Mutating a minibinder against a Bradyrhizobium DUF4224 protein

The target was a DUF4224 domain-containing protein from Bradyrhizobium, or possibly one domain of it. Its site comprised one face of a helix and neighbouring strand and loop residues.

Target sequence: MASETEILTDEECASLLLVGNVPVNGRAPLIPAAHRDRLIALGYVVHLTGRLRMTTQGRVRIYAKQLARS

The 76-residue starting minibinder: SLTEEEIVVLIIADALDKLDVLIEKLIALTGSATYAYGVQDDVIKTTDSLVAKEESPEETRRVFAAELARVERLVN

In silico complex, binder last:
Amino acid sequence: MASETEILTDEECASLLLVGNVPVNGRAPLIPAAHRDRLIALGYVVHLTGRLRMTTQGRVRIYAKQLARS
Amino acid sequence: SLTEEEIVVLIIADALDKLDVLIEKLIALTGSATYAYGVQDDVIKTTDSLVAKEESPEETRRVFAAELARVERLVN
Repeated sequence: MASETEILTDEECASLLLVGNVPVNGRAPLIPAAHRDRLIALGYVVHLTGRLRMTTQGRVRIYAKQLARS
Repeated sequence: SLTEEEIVVLIIADALDKLDVLIEKLIALTGSATYAYGVQDDVIKTTDSLVAKEESPEETRRVFAAELARVERLVN
């Protein structure tokens, strides 16, 4: 069966990075609603005080992708 | 067995989880999520750097011990 490590498209990964790279006092990132909803469902993003924040799980996911490319 | 890179990622995950607790305390103490998330973001930039530079697990542990101690002093 497919593992809980879901494959993210390049566009979904870009959206996740945008969320993780927004400075705390910056504007909310513009990402597709479908990406937002999926990233939340996977546990990589949460709504926190009206903002999207990358979770630790999301950051680990990004690092895993970086290690696989090297 | 785990590679050094996998060990570094696990150290980072543990450190970020501990940091989340400290950041919640910092928000409660200061009343400012903006300030607290800024402190968190500075530590997160260090994680990105450690992974990009392929630092050792030993160096990663040392860096995060210092970073977490600094944030703990802000809370206390």

All structures and binding outcomes here came from prediction, and none was measured. Each mutant was made from the best design so far, called the baseline, and compared with it.

With isoleucine in place of Thr47, in its second helix, the binder was predicted to be tighter than the starting baseline. Threonine had both hydrogen-bonded to and rested against target Tyr63, and isoleucine kept only the packing. Binder Val9, Ala13 and Val51 gained contacts with target Ala64, Val60 and Gln66, respectively, while binder Asp48 lost its salt bridge to target Arg59. Broader packing may have outweighed the polar losses. The mutation was carried forward.

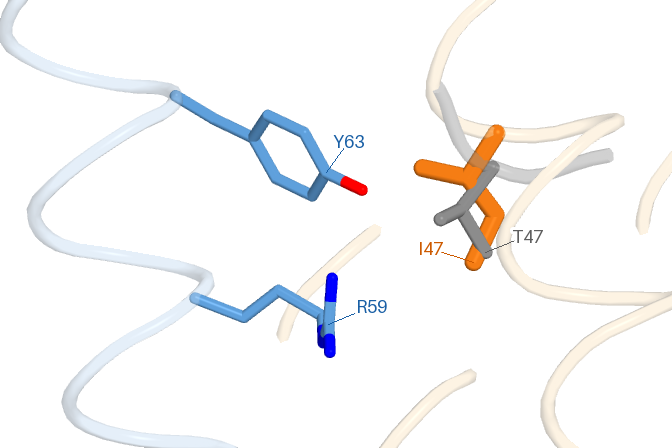
Isoleucine (orange) in place of binder Thr47 (gray), with target Arg59 and Tyr63 in blue. Dashes in these pictures mark polar contacts in a single prediction; the description keeps to bonds found in a majority of the models.

Upon putting serine in place of Val8, in the binder's first helix, the complex was predicted to form less readily. Valine had lain against target Leu67, which the smaller, polar serine hardly reached, suggesting a lost hydrophobic contact.

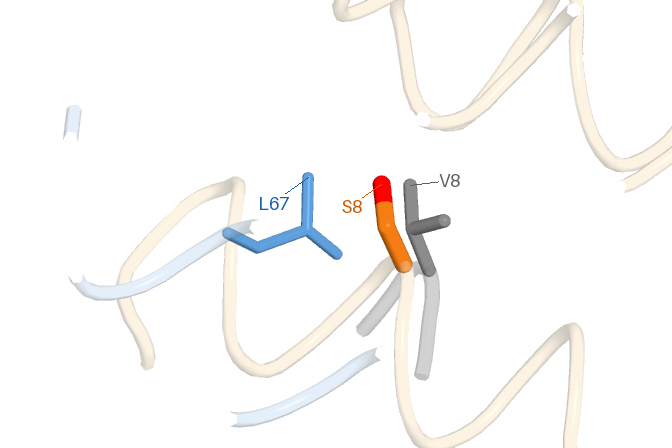
Serine in place of binder Val8, with target Leu67.

The mutant with aspartate in place of Glu5 and proline in place of Ile47 seemed, by computation, to bind far less strongly. The old residues had touched target Leu67 and Tyr63, respectively, but the mutant could not be placed reliably. Proline may have disrupted the second helix, although neither mutation was tested alone.

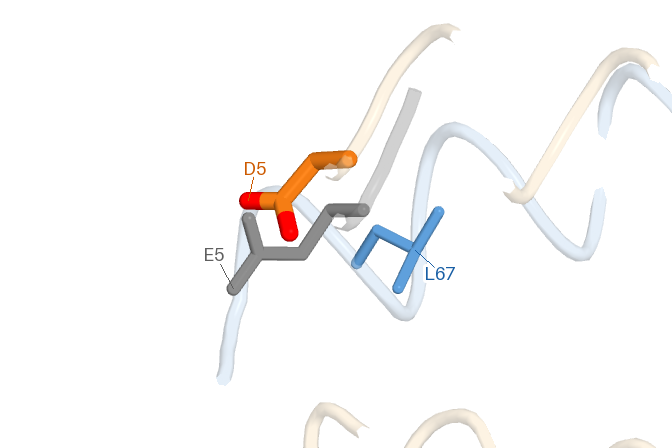
Aspartate in place of binder Glu5, with target Leu67.

Threonine in place of Asp17, in the first helix, gave a binder predicted to be tighter. Both side chains only grazed target Thr56, so the contacts did not explain the gain. This mutant became the baseline.

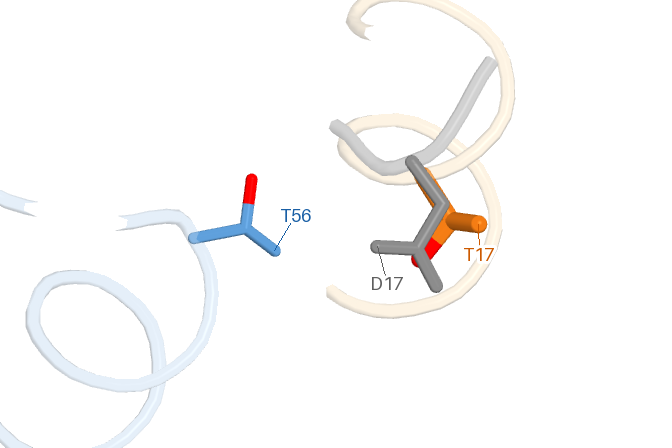
Threonine in place of binder Asp17, with target Thr56.

With methionine in place of Leu16, in the binder's first helix, the modelled complex formed about as readily. Methionine nestled against target Thr56 and Arg59 as leucine had, suggesting that a similarly sized hydrophobic side chain could serve. The baseline kept leucine.

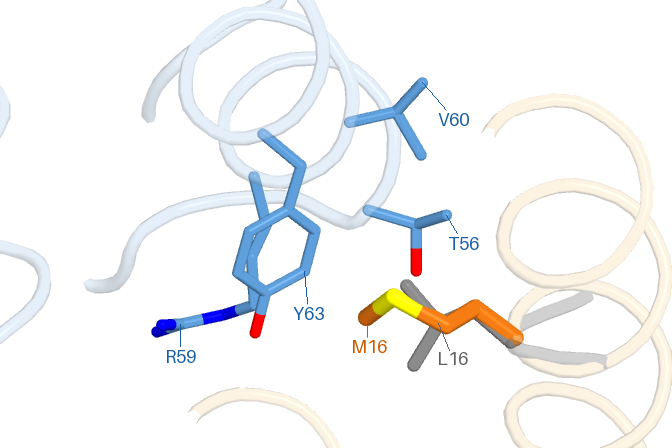
Methionine in place of binder Leu16, with target Thr56, Arg59, Val60 and Tyr63.

The mutant with arginine in place of Tyr37, in the second helix, appeared in prediction to bind far less strongly. Tyrosine had covered target Val24, Leu48 and Arg53. Arginine packed against Val24 alone and brought a positive charge close to Arg53, which lost its salt bridge with binder Asp41. Repulsion and lost packing probably both contributed.

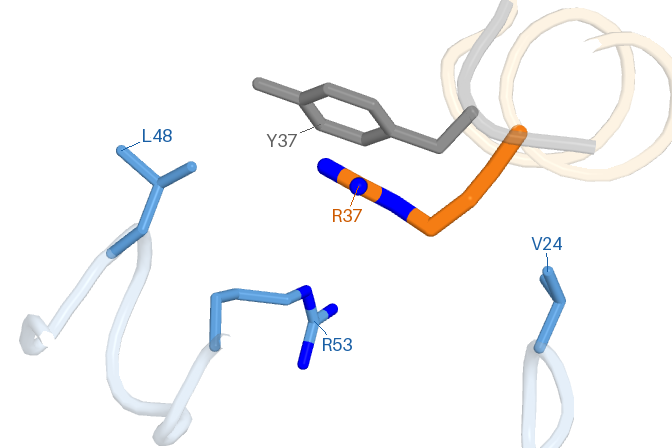
Arginine in place of binder Tyr37, with target Val24, Leu48 and Arg53.

Threonine in place of Leu16 left the binder far looser than the baseline in prediction. Leucine had leaned on target Thr56 and Arg59, whereas this mutant had no dependable bound arrangement. Threonine is shorter, more polar and less suited to helices, any of which could have mattered.

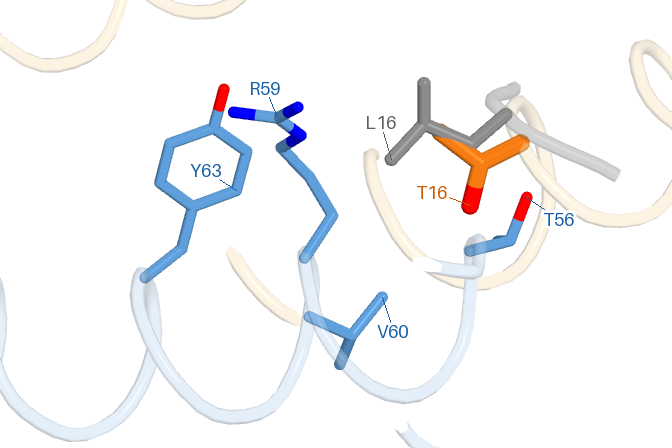
Threonine in place of binder Leu16, with target Thr56, Arg59, Val60 and Tyr63.

Upon putting glycine in place of Leu16 and serine in place of Glu54, a binder loop residue, the complex was predicted to form far less readily, and its geometry was uncertain. Glutamate had only brushed target Leu67 and Ser70, so removing leucine's packing was the likelier cause, though the two were not separated.

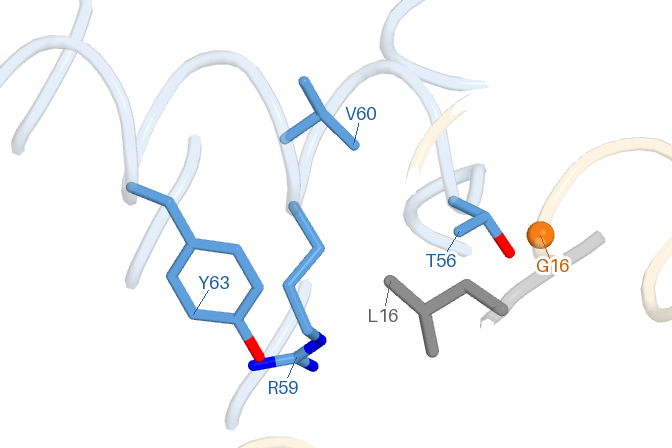
Glycine in place of binder Leu16, with target Thr56, Arg59, Val60 and Tyr63.

The mutant with threonine in place of Val9, in the first helix, seemed to bind less strongly in the model. Both residues sat against target Ala64. Threonine has nearly valine's shape but trades a methyl for a hydroxyl, which presumably suited this nonpolar patch less well.

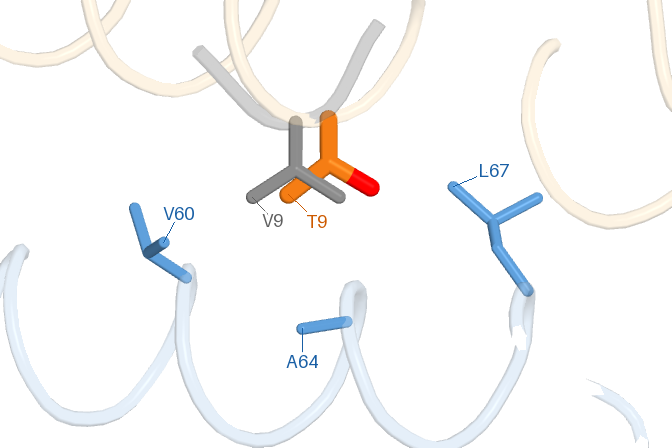
Threonine in place of binder Val9, with target Val60, Ala64 and Leu67.

With threonine in place of Ile47 and arginine in place of Glu54, the binder was computed to be tighter. The restored threonine still lay against target Tyr63. Where glutamate had scarcely met the target, arginine packed against Leu67 and hydrogen-bonded to the backbone of target Gln66, Leu67 and Arg69. Exposed carbonyls at a helix end suit arginine's positive, hydrogen-donating tip, a plausible explanation, although arginine was not tested alone. Both mutations entered the baseline alongside Thr17.

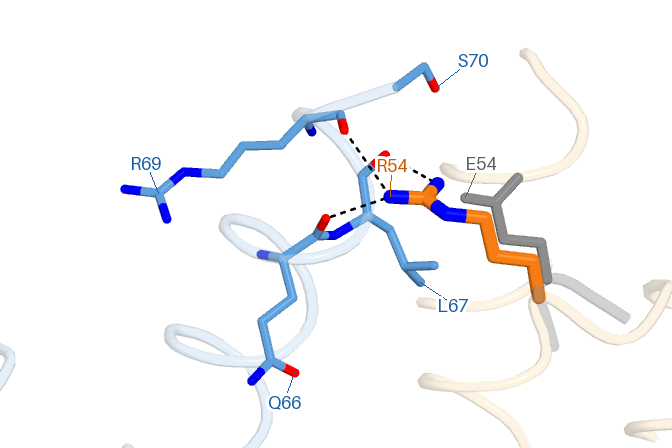
Arginine in place of binder Glu54, with target Gln66, Leu67, Arg69 and Ser70.

With asparagine in place of binder Leu16, the modelled complex formed far less readily. The contact with target Thr56 persisted, so the cost may have come from burying a polar amide where a hydrocarbon had been.

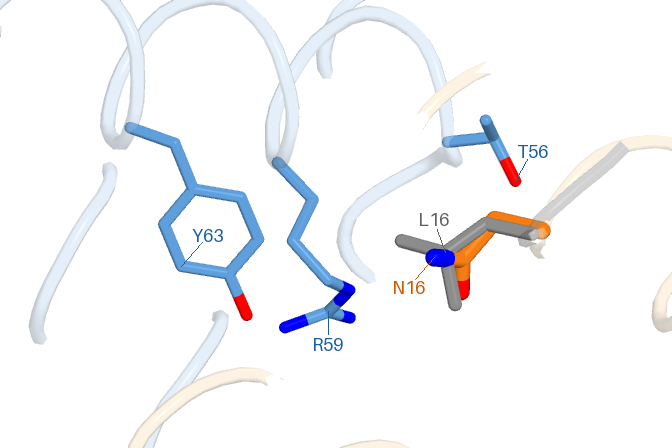
Asparagine in place of binder Leu16, with target Thr56, Arg59 and Tyr63.

The mutant with lysine in place of Leu29, in the first helix, was expected to bind about as strongly as the baseline. Neither residue made lasting contact with the target, and a new hydrogen bond from binder Arg54 to target Ser70 brought no evident benefit. The mutation was not kept.

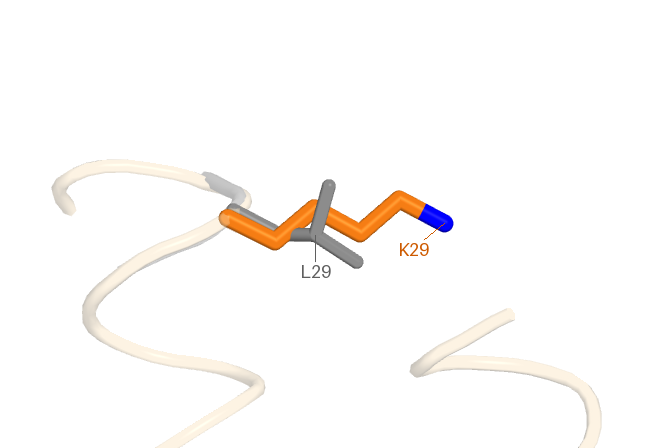
Lysine in place of binder Leu29, with no target residue near enough to show.

Aspartate in place of Glu5, together with aspartate in place of Gly38 in the second helix, gave a binder predicted to be looser. Position 5 still met target Leu67, and position 38 still only skimmed target Val24. The contacts offered no explanation, and neither mutation could be singled out.

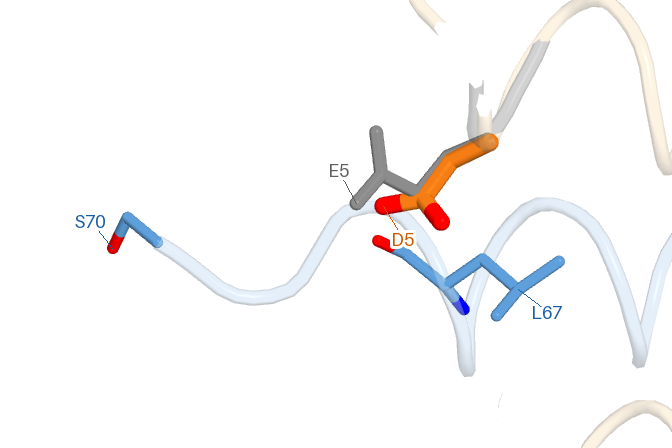
Aspartate in place of binder Glu5, with target Leu67 and Ser70.

Upon putting histidine in place of Val51, in the binder's second helix, the complex was predicted to form far less readily. Histidine kept valine's contacts with target Tyr63 and Leu67 and added a hydrogen bond to target Gln66, while binder Asp48 regained its salt bridge. However, binder Arg54 lost its bonds to the backbone of Gln66 and Leu67, and binder Val9 shifted from target Ala64 to Tyr63 and Leu67. The larger ring may have displaced its neighbours.

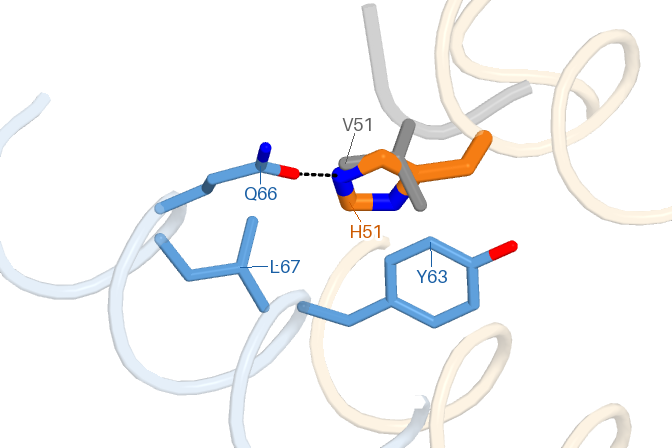
Histidine in place of binder Val51, with target Tyr63, Gln66 and Leu67.

The mutant with tyrosine in place of both Glu5 and Arg54 seemed, by computation, to bind less strongly. Both tyrosines retained packing against target Leu67, but arginine's hydrogen bonds to the target backbone vanished. That loss was a plausible cause, though position 5 could have contributed.

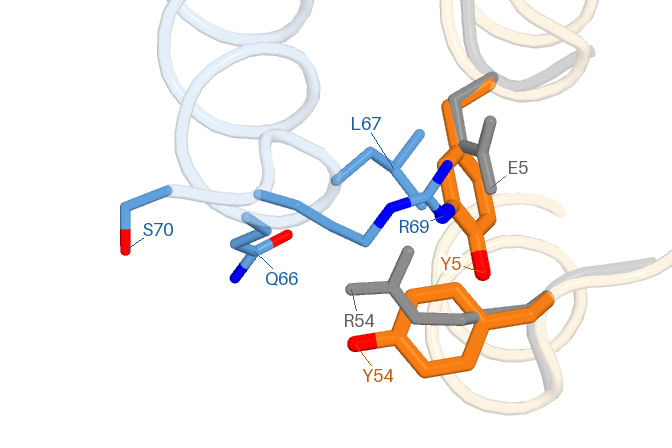
Tyrosines in place of binder Arg54 and Glu5, with target Gln66, Leu67, Arg69 and Ser70.

With threonine in place of Leu16 and isoleucine in place of Val51, the binder was predicted to be far looser. Leucine had touched target Thr56, and valine target Tyr63 and Leu67, but no trustworthy complex emerged for comparison. Threonine at 16 had fared similarly on an earlier baseline and may have sufficed here.

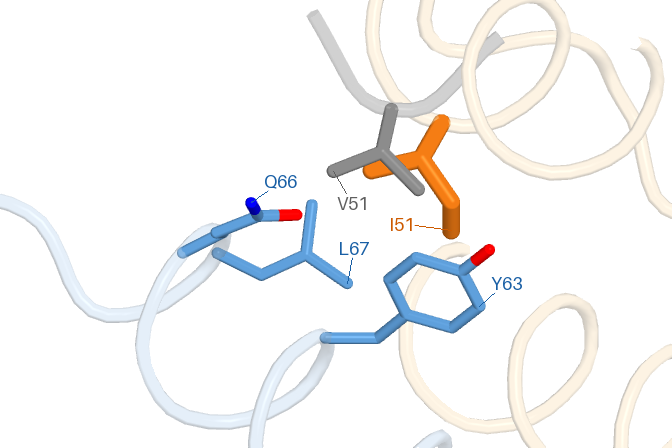
Isoleucine in place of binder Val51, with target Tyr63, Gln66 and Leu67.

With tyrosine in place of both Gln40 and Arg70, in the binder's second and third helices, the modelled complex formed less readily. Glutamine's hydrogen bond to target Arg53 gave way to glancing contacts with target Arg53, Thr56 and Arg59. Binder position 70 stayed out of the interface, which pointed to the lost bond without isolating it.

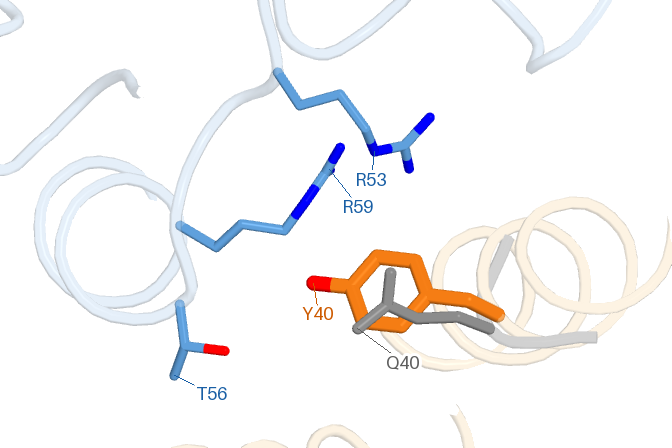
Tyrosine in place of binder Gln40, with target Arg53, Thr56 and Arg59.

The mutant with only isoleucine in place of Val51 appeared in prediction to bind less strongly. Both residues pressed against target Tyr63 and Leu67. Taken with the histidine result, this suggested little room for anything larger than valine.

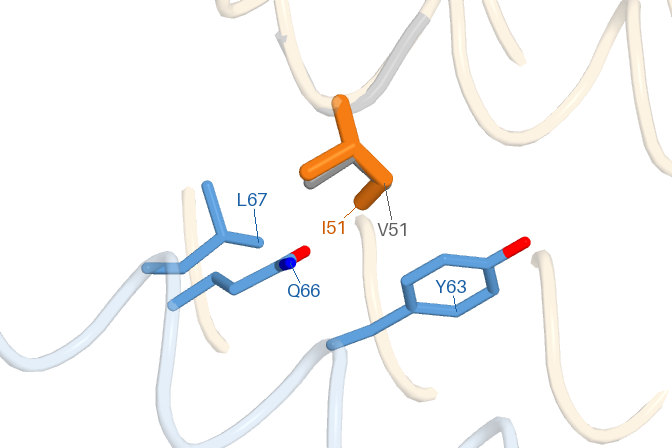
Isoleucine in place of binder Val51, with target Tyr63, Gln66 and Leu67.

The best design overall carried threonine in place of Asp17 and arginine in place of Glu54, with position 47 back at threonine. It was predicted to bind far better than the start, and its interface was modelled with confidence.

Final sequence: SLTEEEIVVLIIADALTKLDVLIEKLIALTGSATYAYGVQDDVIKTTDSLVAKRESPEETRRVFAAELARVERLVN

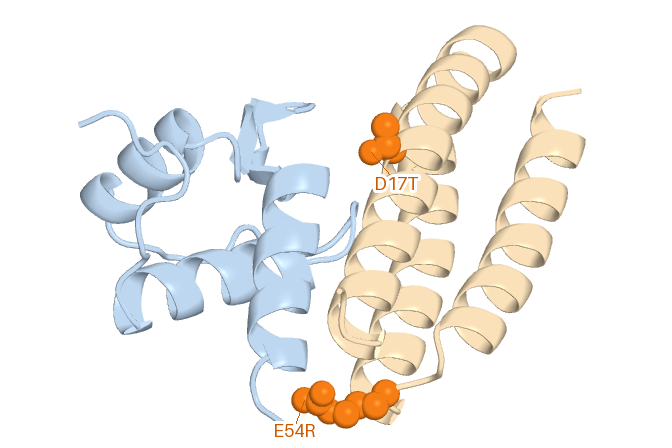
The final complex, with the target pale blue, the binder pale orange and side chains that differ from the start as orange spheres.

Along the target helix, the predictions favored nonpolar binder side chains of fitting size: leucine or methionine at 16, and valine at 8, 9 and 51. Threonine and isoleucine at 47 both packed against target Tyr63, with isoleucine ahead in the only direct comparison. Around target Arg53, the favored design offered an aromatic ring from Tyr37, a hydrogen bond from Gln40 and a negative charge from Asp41. It also bonded to the backbone at the end of the target helix through Arg54, and carried Thr17 for reasons the contacts left open. The predictions argued against polar residues at binder positions 8, 9 and 16, extra bulk at 51, a positive charge beside target Arg53 and, on the evidence of double mutants only, glycine at 16 or proline at 47.